# Fitting a minibinder to a MerR-like DNA binding protein

How does a small protein grip a surface that is both oily and charged? This site on a MerR-like DNA binding protein from Flavobacteriaceae is mostly helical, and it mixes leucines and isoleucines with acidic, basic and amide side chains. Covering hydrocarbon generally pays, while taking water away from a polar group carries a cost unless that group finds a new partner.

The target sequence: MKSTEYITVTQLCTQYKVTSQWFHKLHDTGLIHITTVEEQPCVSLQAIHQVDKIMRLHQELHVNAEGIDIILNLLEKIDTLQLEMNSLKSRLNIYDTEQ

The starting minibinder, 80 residues long: SDEDYDDANFGPQSLRNLMRLILQMLDELAEEKGLDPEVARMGVEMLLRAAVAYAKSKGVSDADIERVKREVLAEWRAAQ

Backbone model:
Amino acid sequence: MKSTEYITVTQLCTQYKVTSQWFHKLHDTGLIHITTVEEQPCVSLQAIHQVDKIMRLHQELHVNAEGIDIILNLLEKIDTLQLEMNSLKSRLNIYDTEQ
Amino acid sequence: SDEDYDDANFGPQSLRNLMRLILQMLDELAEEKGLDPEVARMGVEMLLRAAVAYAKSKGVSDADIERVKREVLAEWRAAQ
């Protein structure tokens, strides 16, 4: 269904059986972005895969928000490292990229 | 508090499943972005080091950590 771009924090709380305080903690930590849509705190549906990964770490593996933050920030750094590698490759072998 | 409860429940099985999930997330990133082998190798090292540090902070023994890490890496490499 693509009738909405957002899911409410209330719906997430029901789905994952946690209080809204958990999602607000994730927001305050910077792990998710909560925005207000029609006076309801919501999370973008495009972020749902990220939310699912966070909830699996928390509920199934007992990793707290601090540990989750470390892991997800390292994944972002790996992505950044790849972008830097691509830039260096382009500088060294700009005409070889067609091979 | 809720944070203390999470600490008490984290053990060697949690670490095994954490490392498996981390490596799955890295594999997904590598497939999506086309990571170079050297970047992927560094990513494995960085992420598993972080998982080890987290496990140590939760009281998992060094012996259990080394055993779990060795087993998960062997499993992951065999699946590549």

Every structure and binding effect here is computed; none comes from an experiment. Each mutant is made from the best design so far, called the reference, and compared with it. The starting design is the first reference, and its placement on the target is uncertain.

## Val39 to Ser

How should we rate Val39 to Ser, in the binder's second helix? Most likely harmful to predicted binding, so valine stays.

Serine replaces a branched hydrocarbon with a small side chain bearing a hydroxyl. The position may prefer a nonpolar residue compatible with a helix, but neither design is placed reliably enough to show a lost contact.

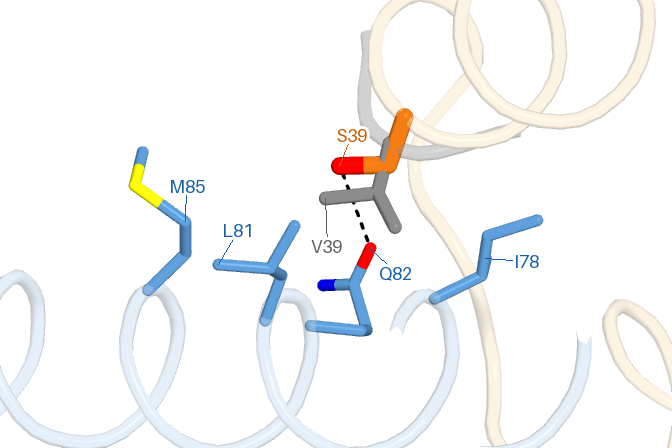
Binder Val39 to Ser, with the old side chain gray, the new one orange, and target Ile78, Leu81, Gln82 and Met85 blue. In every panel, a dashed line is a polar contact in that particular model; the discussion ignores those that don't recur across predictions.

## Leu29 to Asn

Does Leu29 to Asn, in the first helix, make the binder stickier? No, it is predicted to be about equally sticky, and the reference stands.

A short amide serves about as well as leucine, which suggests that leucine's hydrocarbon contributes little here. The binder's position remains unsettled.

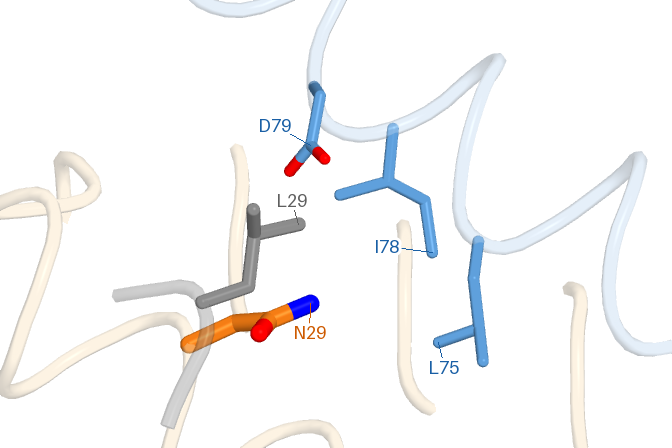
Binder Leu29 to Asn, with target Leu75, Ile78 and Asp79.

## Val39 to Gln

Does Val39 to Gln undermine whatever hold the reference has? Yes, predicted binding weakens, and the mutation is dropped.

Glutamine is much longer than serine, yet both lose ground at this second-helix position. Their shared polarity is a plausible cause, though there are no trustworthy contacts to confirm it.

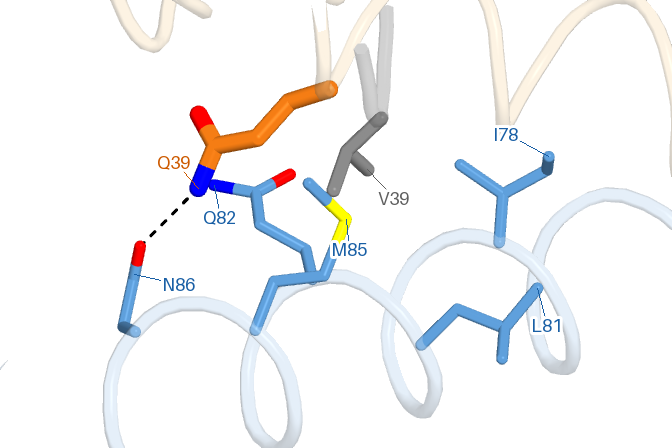
Binder Val39 to Gln, with target Ile78, Leu81, Gln82, Met85 and Asn86.

## Leu26 to Lys

What verdict should Leu26 to Lys, in the binder's first helix, receive? Probably harmful, according to the prediction, so leucine remains.

Lysine ends in a positive charge, which is expensive to bury. If this position needs to be shielded from water, that would explain the loss, but the uncertain geometry leaves this an inference.

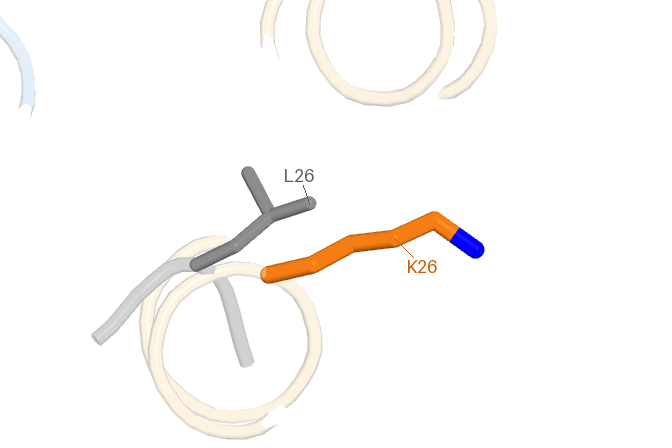
Binder Leu26 to Lys, with the old binder laid onto the new pose and no target residue near enough to draw.

## Lys33 to Leu and Ala50 to Ile

Is the binder stickier with Lys33 to Leu in its first helix and Ala50 to Ile in its second? No, it is predicted to be less sticky, and neither mutation is kept.

One removes a charge and the other adds branched bulk, so a greasier binder is not automatically a better one. With two changes and no dependable arrangement of the chains, we cannot assign the blame.

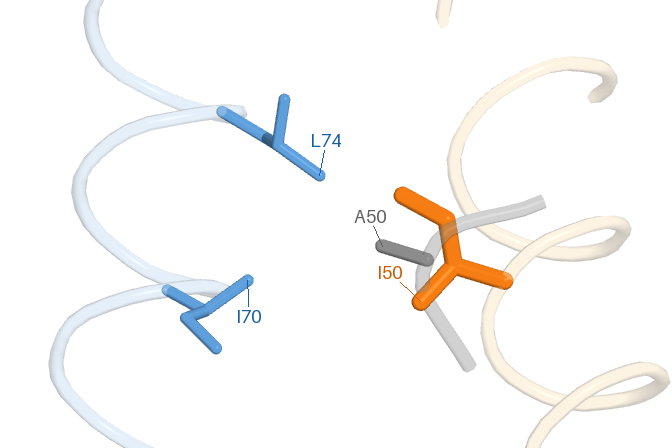
Binder Ala50 to Ile, with target Ile70 and Leu74.

## Asn9 to Thr and Val39 to Leu

Do Asn9 to Thr, in a binder loop, and Val39 to Leu, in the second helix, set the reference back? No, the mutant keeps pace in predicted binding, without replacing it.

Leucine preserves the hydrocarbon character that serine and glutamine remove, and it sits comfortably in a helix. That fits a nonpolar preference at position 39, although the loop mutation could mask an effect and the contacts remain unresolved.

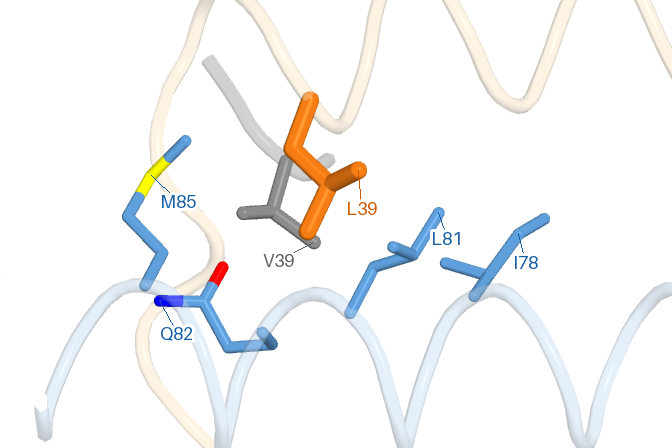
Binder Val39 to Leu, with target Ile78, Leu81, Gln82 and Met85.

## Gly43 to Phe

How does Gly43 to Phe rate as a change to the binder's second helix? Most likely harmful to computed binding, so glycine stays.

A large aromatic ring now occupies a position that had no side chain. Crowding, within the binder or against the target, is a reasonable guess, but neither complex is certain enough to check.

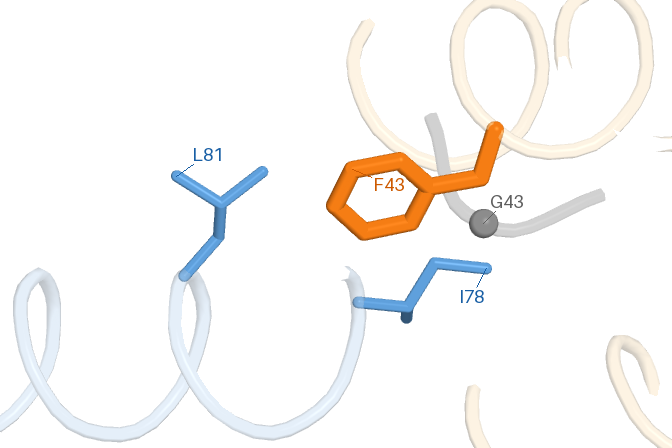
Binder Gly43 to Phe, with target Ile78 and Leu81.

## Leu26 to Gln

Does Leu26 to Gln help the binder stick? No, it is expected to stick less well, and the reference is unchanged.

Glutamine is neutral, so charge alone cannot explain why both it and lysine fare poorly at this first-helix position. The loss of leucine's nonpolar surface fits both results, even without a settled pose.

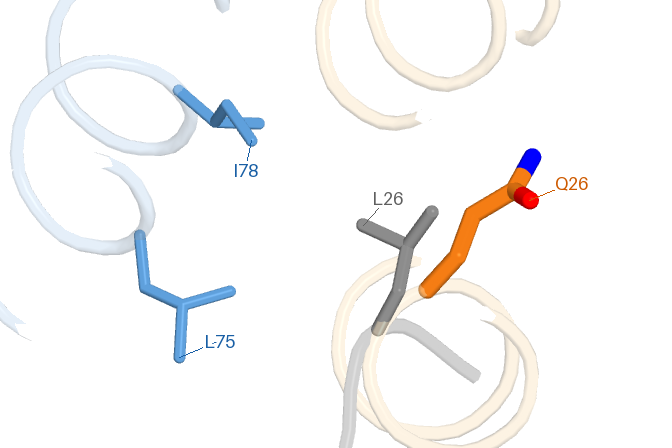
Binder Leu26 to Gln, with target Leu75 and Ile78.

## Val39 to Pro

Does Val39 to Pro erode what the reference offers? Yes, modelled binding suffers, and valine is retained.

Proline has a hydrocarbon ring, but it restricts the backbone and lacks the amide hydrogen. Perhaps this part of the second helix needs both a nonpolar side chain and an ordinary backbone. The placement is again too doubtful to tell.

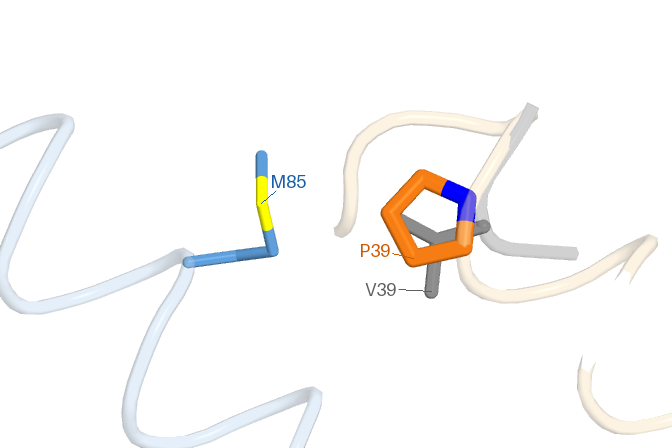
Binder Val39 to Pro, with the old binder laid onto the new pose and target Met85 shown.

## Leu18 to Asp and Lys58 to Gln

How would you judge Leu18 to Asp in the binder's first helix together with Lys58 to Gln in its second? Harmful, the prediction suggests, and both are set aside.

The pair removes a hydrophobic side chain and makes the binder more negative. Either change could matter, and we have no reliable contacts to separate them.

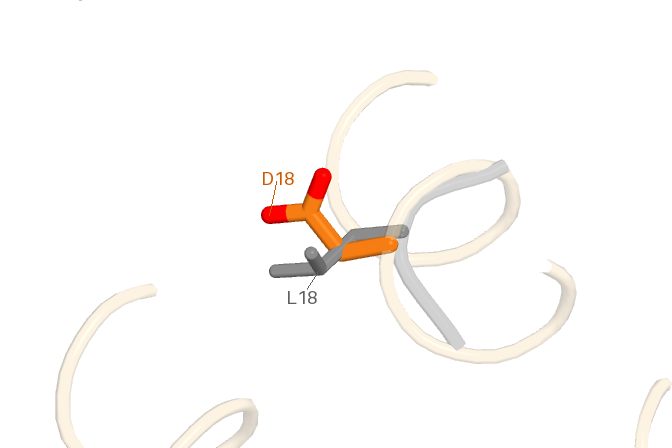
Binder Leu18 to Asp, with the old binder laid onto the new pose and no target residue within drawing range.

## Ser14 to Glu and Leu47 to Phe

Do Ser14 to Glu in the first helix and Leu47 to Phe in the second give a stickier binder? No, predicted stickiness is about the same, so neither is carried forward.

Glutamate adds a charge, while phenylalanine keeps position 47 large and nonpolar. Both may be tolerated, or their effects may cancel; how this mutant sits on the target is unclear.

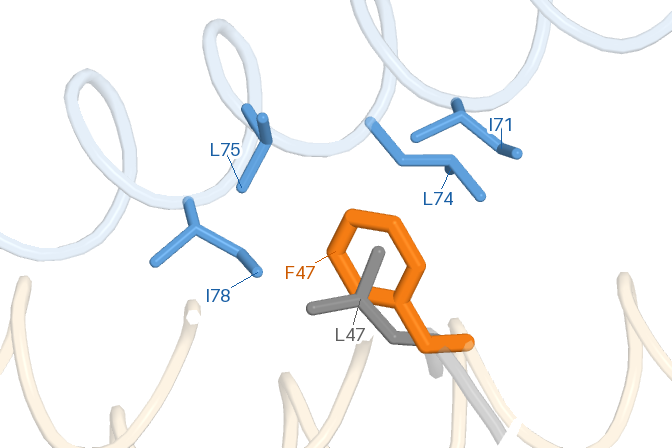
Binder Leu47 to Phe, with target Ile71, Leu74, Leu75 and Ile78.

## Leu29 to Glu

Does Leu29 to Glu, in the first helix, undermine the reference? No, it keeps pace in the prediction, and leucine stays.

Leucine's contacts cannot be assigned, but the glutamate is modelled close to target Asp79. Two negative charges repel, which may offset any benefit of a long polar side chain here.

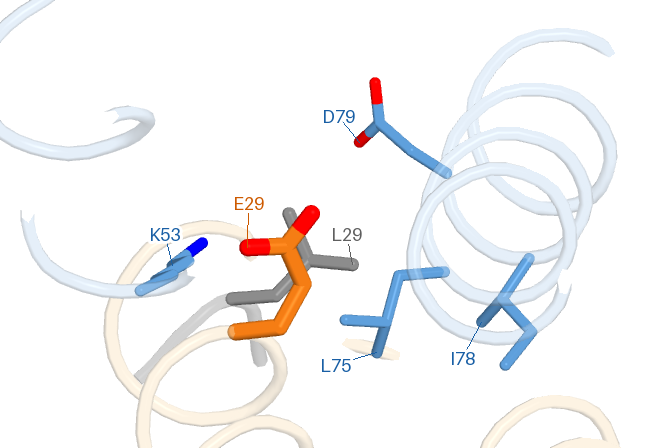
Binder Leu29 to Glu, with target Lys53, Leu75, Ile78 and Asp79.

## Asp2 to Asn and Leu29 to Gln

How do we rate Asp2 to Asn, in the binder's opening loop, combined with Leu29 to Gln? Most likely beneficial to predicted binding. This mutant becomes the reference, carrying both mutations forward.

Neither old residue has a well-defined partner, and Asn2 makes no consistent contact with the target. Gln29, however, hydrogen bonds to the backbone of target Leu75 and to Asp79. Glutamine reaches farther than asparagine and can donate hydrogen bonds, unlike leucine or charged glutamate. That reading fits every variant at position 29, but the two mutations arrive together, so neither earns sole credit.

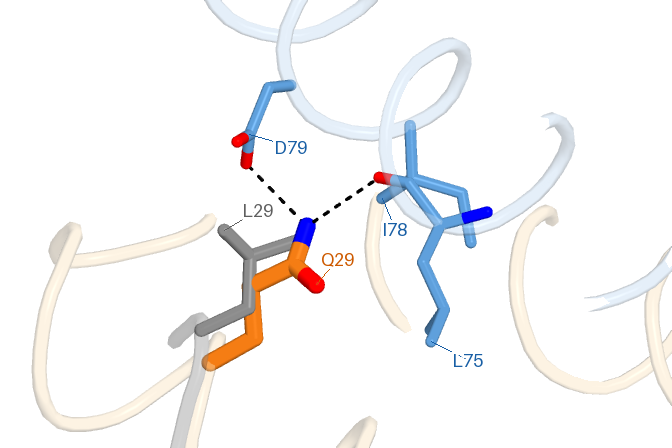
Binder Leu29 to Gln, with target Leu75, Ile78 and Asp79.

## Leu21 to Ala

Does Leu21 to Ala, in the first helix, make the binder stickier? Yes, far stickier by prediction, and it joins the reference.

Leucine lies against target Arg56, Leu57 and Leu61. Alanine touches only Leu61, and the binder shifts. Its Asn17 moves from target Leu61 to His62, its Leu18 leaves Leu61 and gains Gly67, and its Gln24 settles against Leu61. A hydrogen bond between binder Asp6 and target His58 disappears.

Why would a smaller side chain help? Leucine may act as a wedge, with alanine allowing the whole helix to seat more comfortably.

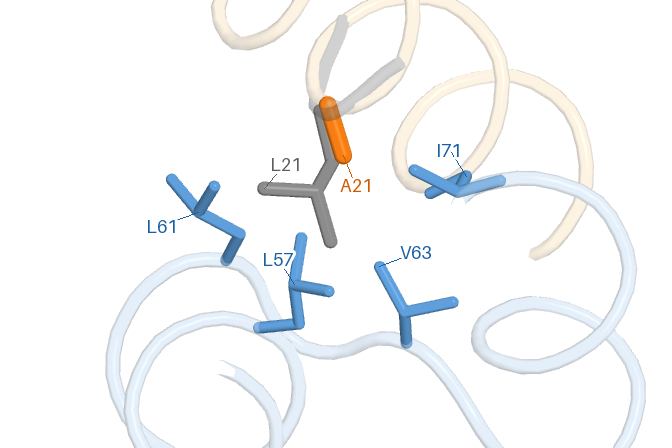
Binder Leu21 to Ala, with the old binder laid onto the new pose beside target Leu57, Leu61, Val63 and Ile71.

## Asn17 to Ile

Does Asn17 to Ile, a turn earlier in that helix, undermine what the reference does well? Yes, predicted binding is far worse, so asparagine stays.

Both side chains rest against target His62, and binder Tyr5 even gains contact with target Val63 and Asn64. These contacts do not explain the loss. Possibly an amide suits the polar backbone of this target loop better than a branched hydrocarbon does.

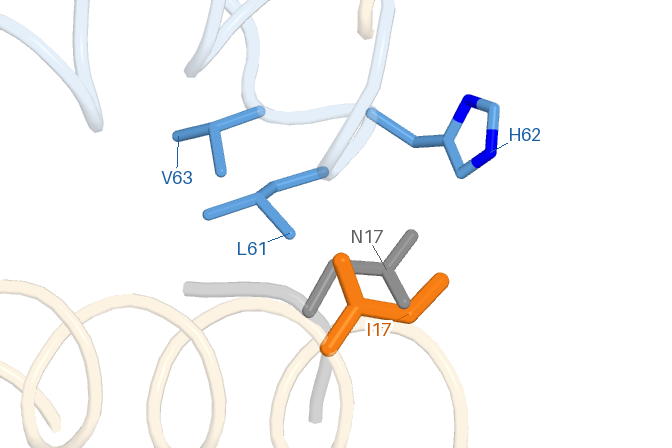
Binder Asn17 to Ile, with target Leu61, His62 and Val63.

## Ile22 to Ala

What should we make of Ile22 to Ala, also in the first helix? It is most likely beneficial to modelled binding, and the mutant becomes the reference.

Alanine keeps isoleucine's contact with target Ile71. Elsewhere, binder Met46 meets target Ile78, while binder Val39 loses touch with target Leu81. Less bulk may let the second helix adjust, and alanine's strong tendency to form helices could also contribute.

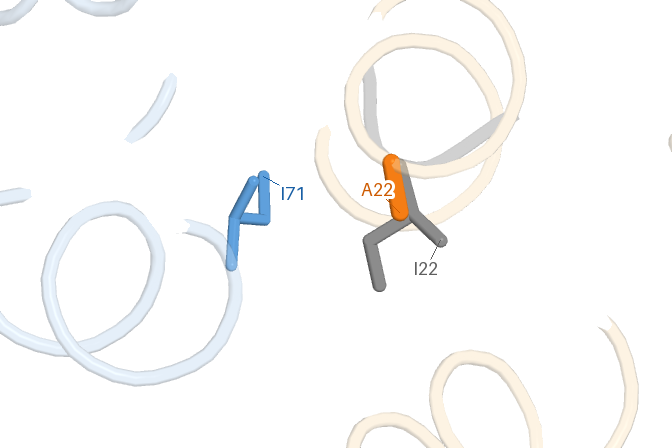
Binder Ile22 to Ala, with target Ile71.

## Met25 to Phe

Does Met25 to Phe, in the first helix, tighten the binder's grip? No, the predicted grip is about equal, and methionine remains.

Methionine touches target Lys53, Leu57, Ile71 and Leu75. The ring gives up Ile71 and adds Arg56 and Leu61, while binder Leu35 parts from target Ile78. This looks like an even trade between two ways of covering a largely nonpolar patch.

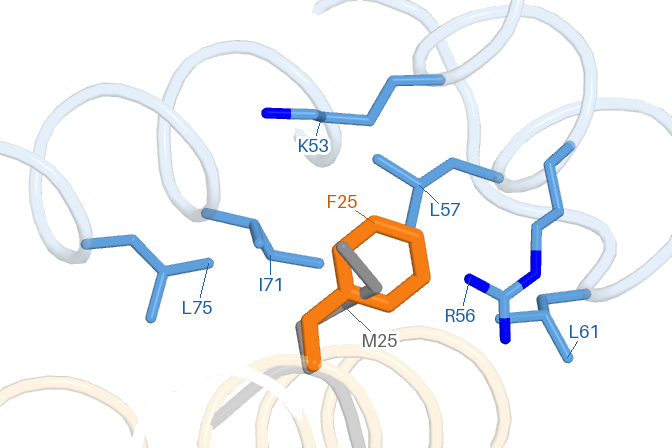
Binder Met25 to Phe, with target Lys53, Arg56, Leu57, Leu61, Ile71 and Leu75.

## Lys33 to Phe

Does Lys33 to Phe, at the end of the first helix, cost the reference anything? Not appreciably: predicted binding keeps pace, and lysine stays.

Lysine lies against target Asp79 and forms a salt bridge with it, whereas phenylalanine finds no lasting partner on the target. The bridge may be worth little, as is common for ion pairs that compete with water.

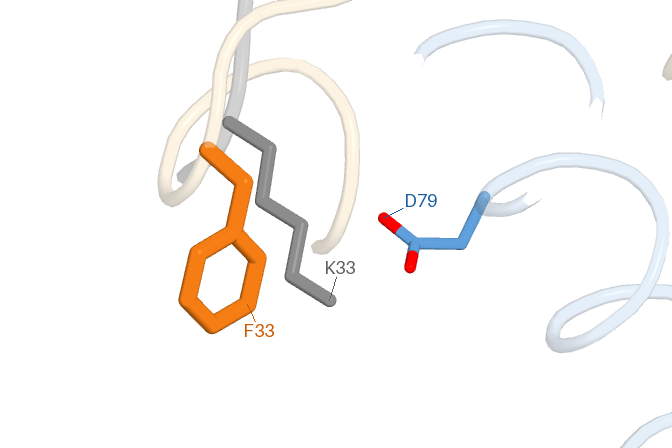
Binder Lys33 to Phe, with target Asp79.

## The resulting design

The best design carries Asp2 to Asn, Leu21 to Ala, Ile22 to Ala and Leu29 to Gln. Its predicted binding is far better than that of the starting design, and its interface is modelled with confidence.

Its sequence: SNEDYDDANFGPQSLRNLMRAALQMLDEQAEEKGLDPEVARMGVEMLLRAAVAYAKSKGVSDADIERVKREVLAEWRAAQ

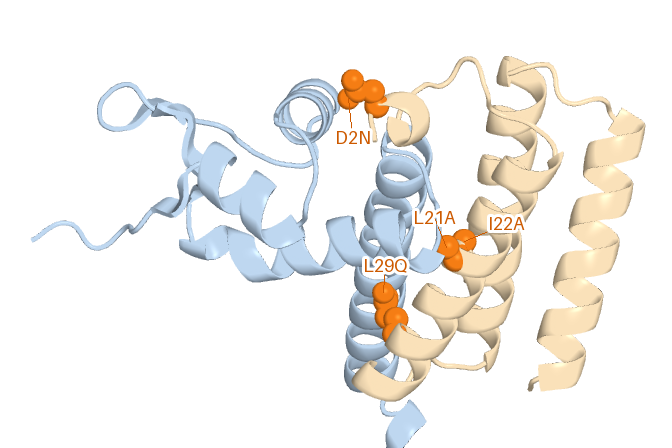
The whole final complex, with the target pale blue, the binder pale orange, and side chains that differ from the start as orange spheres.

## What does this target want from a binder?

The predictions favor a nonpolar face spanning both binder helices. In the first, Leu18 covers target Gly67 and Ile71, Met25 reaches target Leu57, Ile71 and Leu75, and Leu26 meets target Leu75 and Ile78. In the second, Met46 and Leu47 share target Ile78, Leu47 also touches target Leu74, Tyr54 lies against target Glu66 and Ile70, and Val39 rests on target Gln82. Size matters within this face: alanine is favored at binder positions 21 and 22, while position 25 accepts methionine or phenylalanine.

Around that face, the favored design matches polar groups with partners. Binder Asn17 hydrogen bonds to the backbone of target His62, and binder Gln29 to the backbone of target Leu75 and to Asp79. Binder Glu28 pairs with target Arg56, and binder Asp36 engages target Gln82 and Lys89, though no mutant tests these two acids. The salt bridge from binder Lys33 appears dispensable.

The predictions argue against lysine or glutamine at binder position 26, polar residues or proline at 39, phenylalanine at 43, and especially isoleucine at 17. They favor hydrocarbon over the target's leucines and isoleucines, small side chains facing its Leu61 and Ile71 from positions 21 and 22, and amides within reach of its backbone.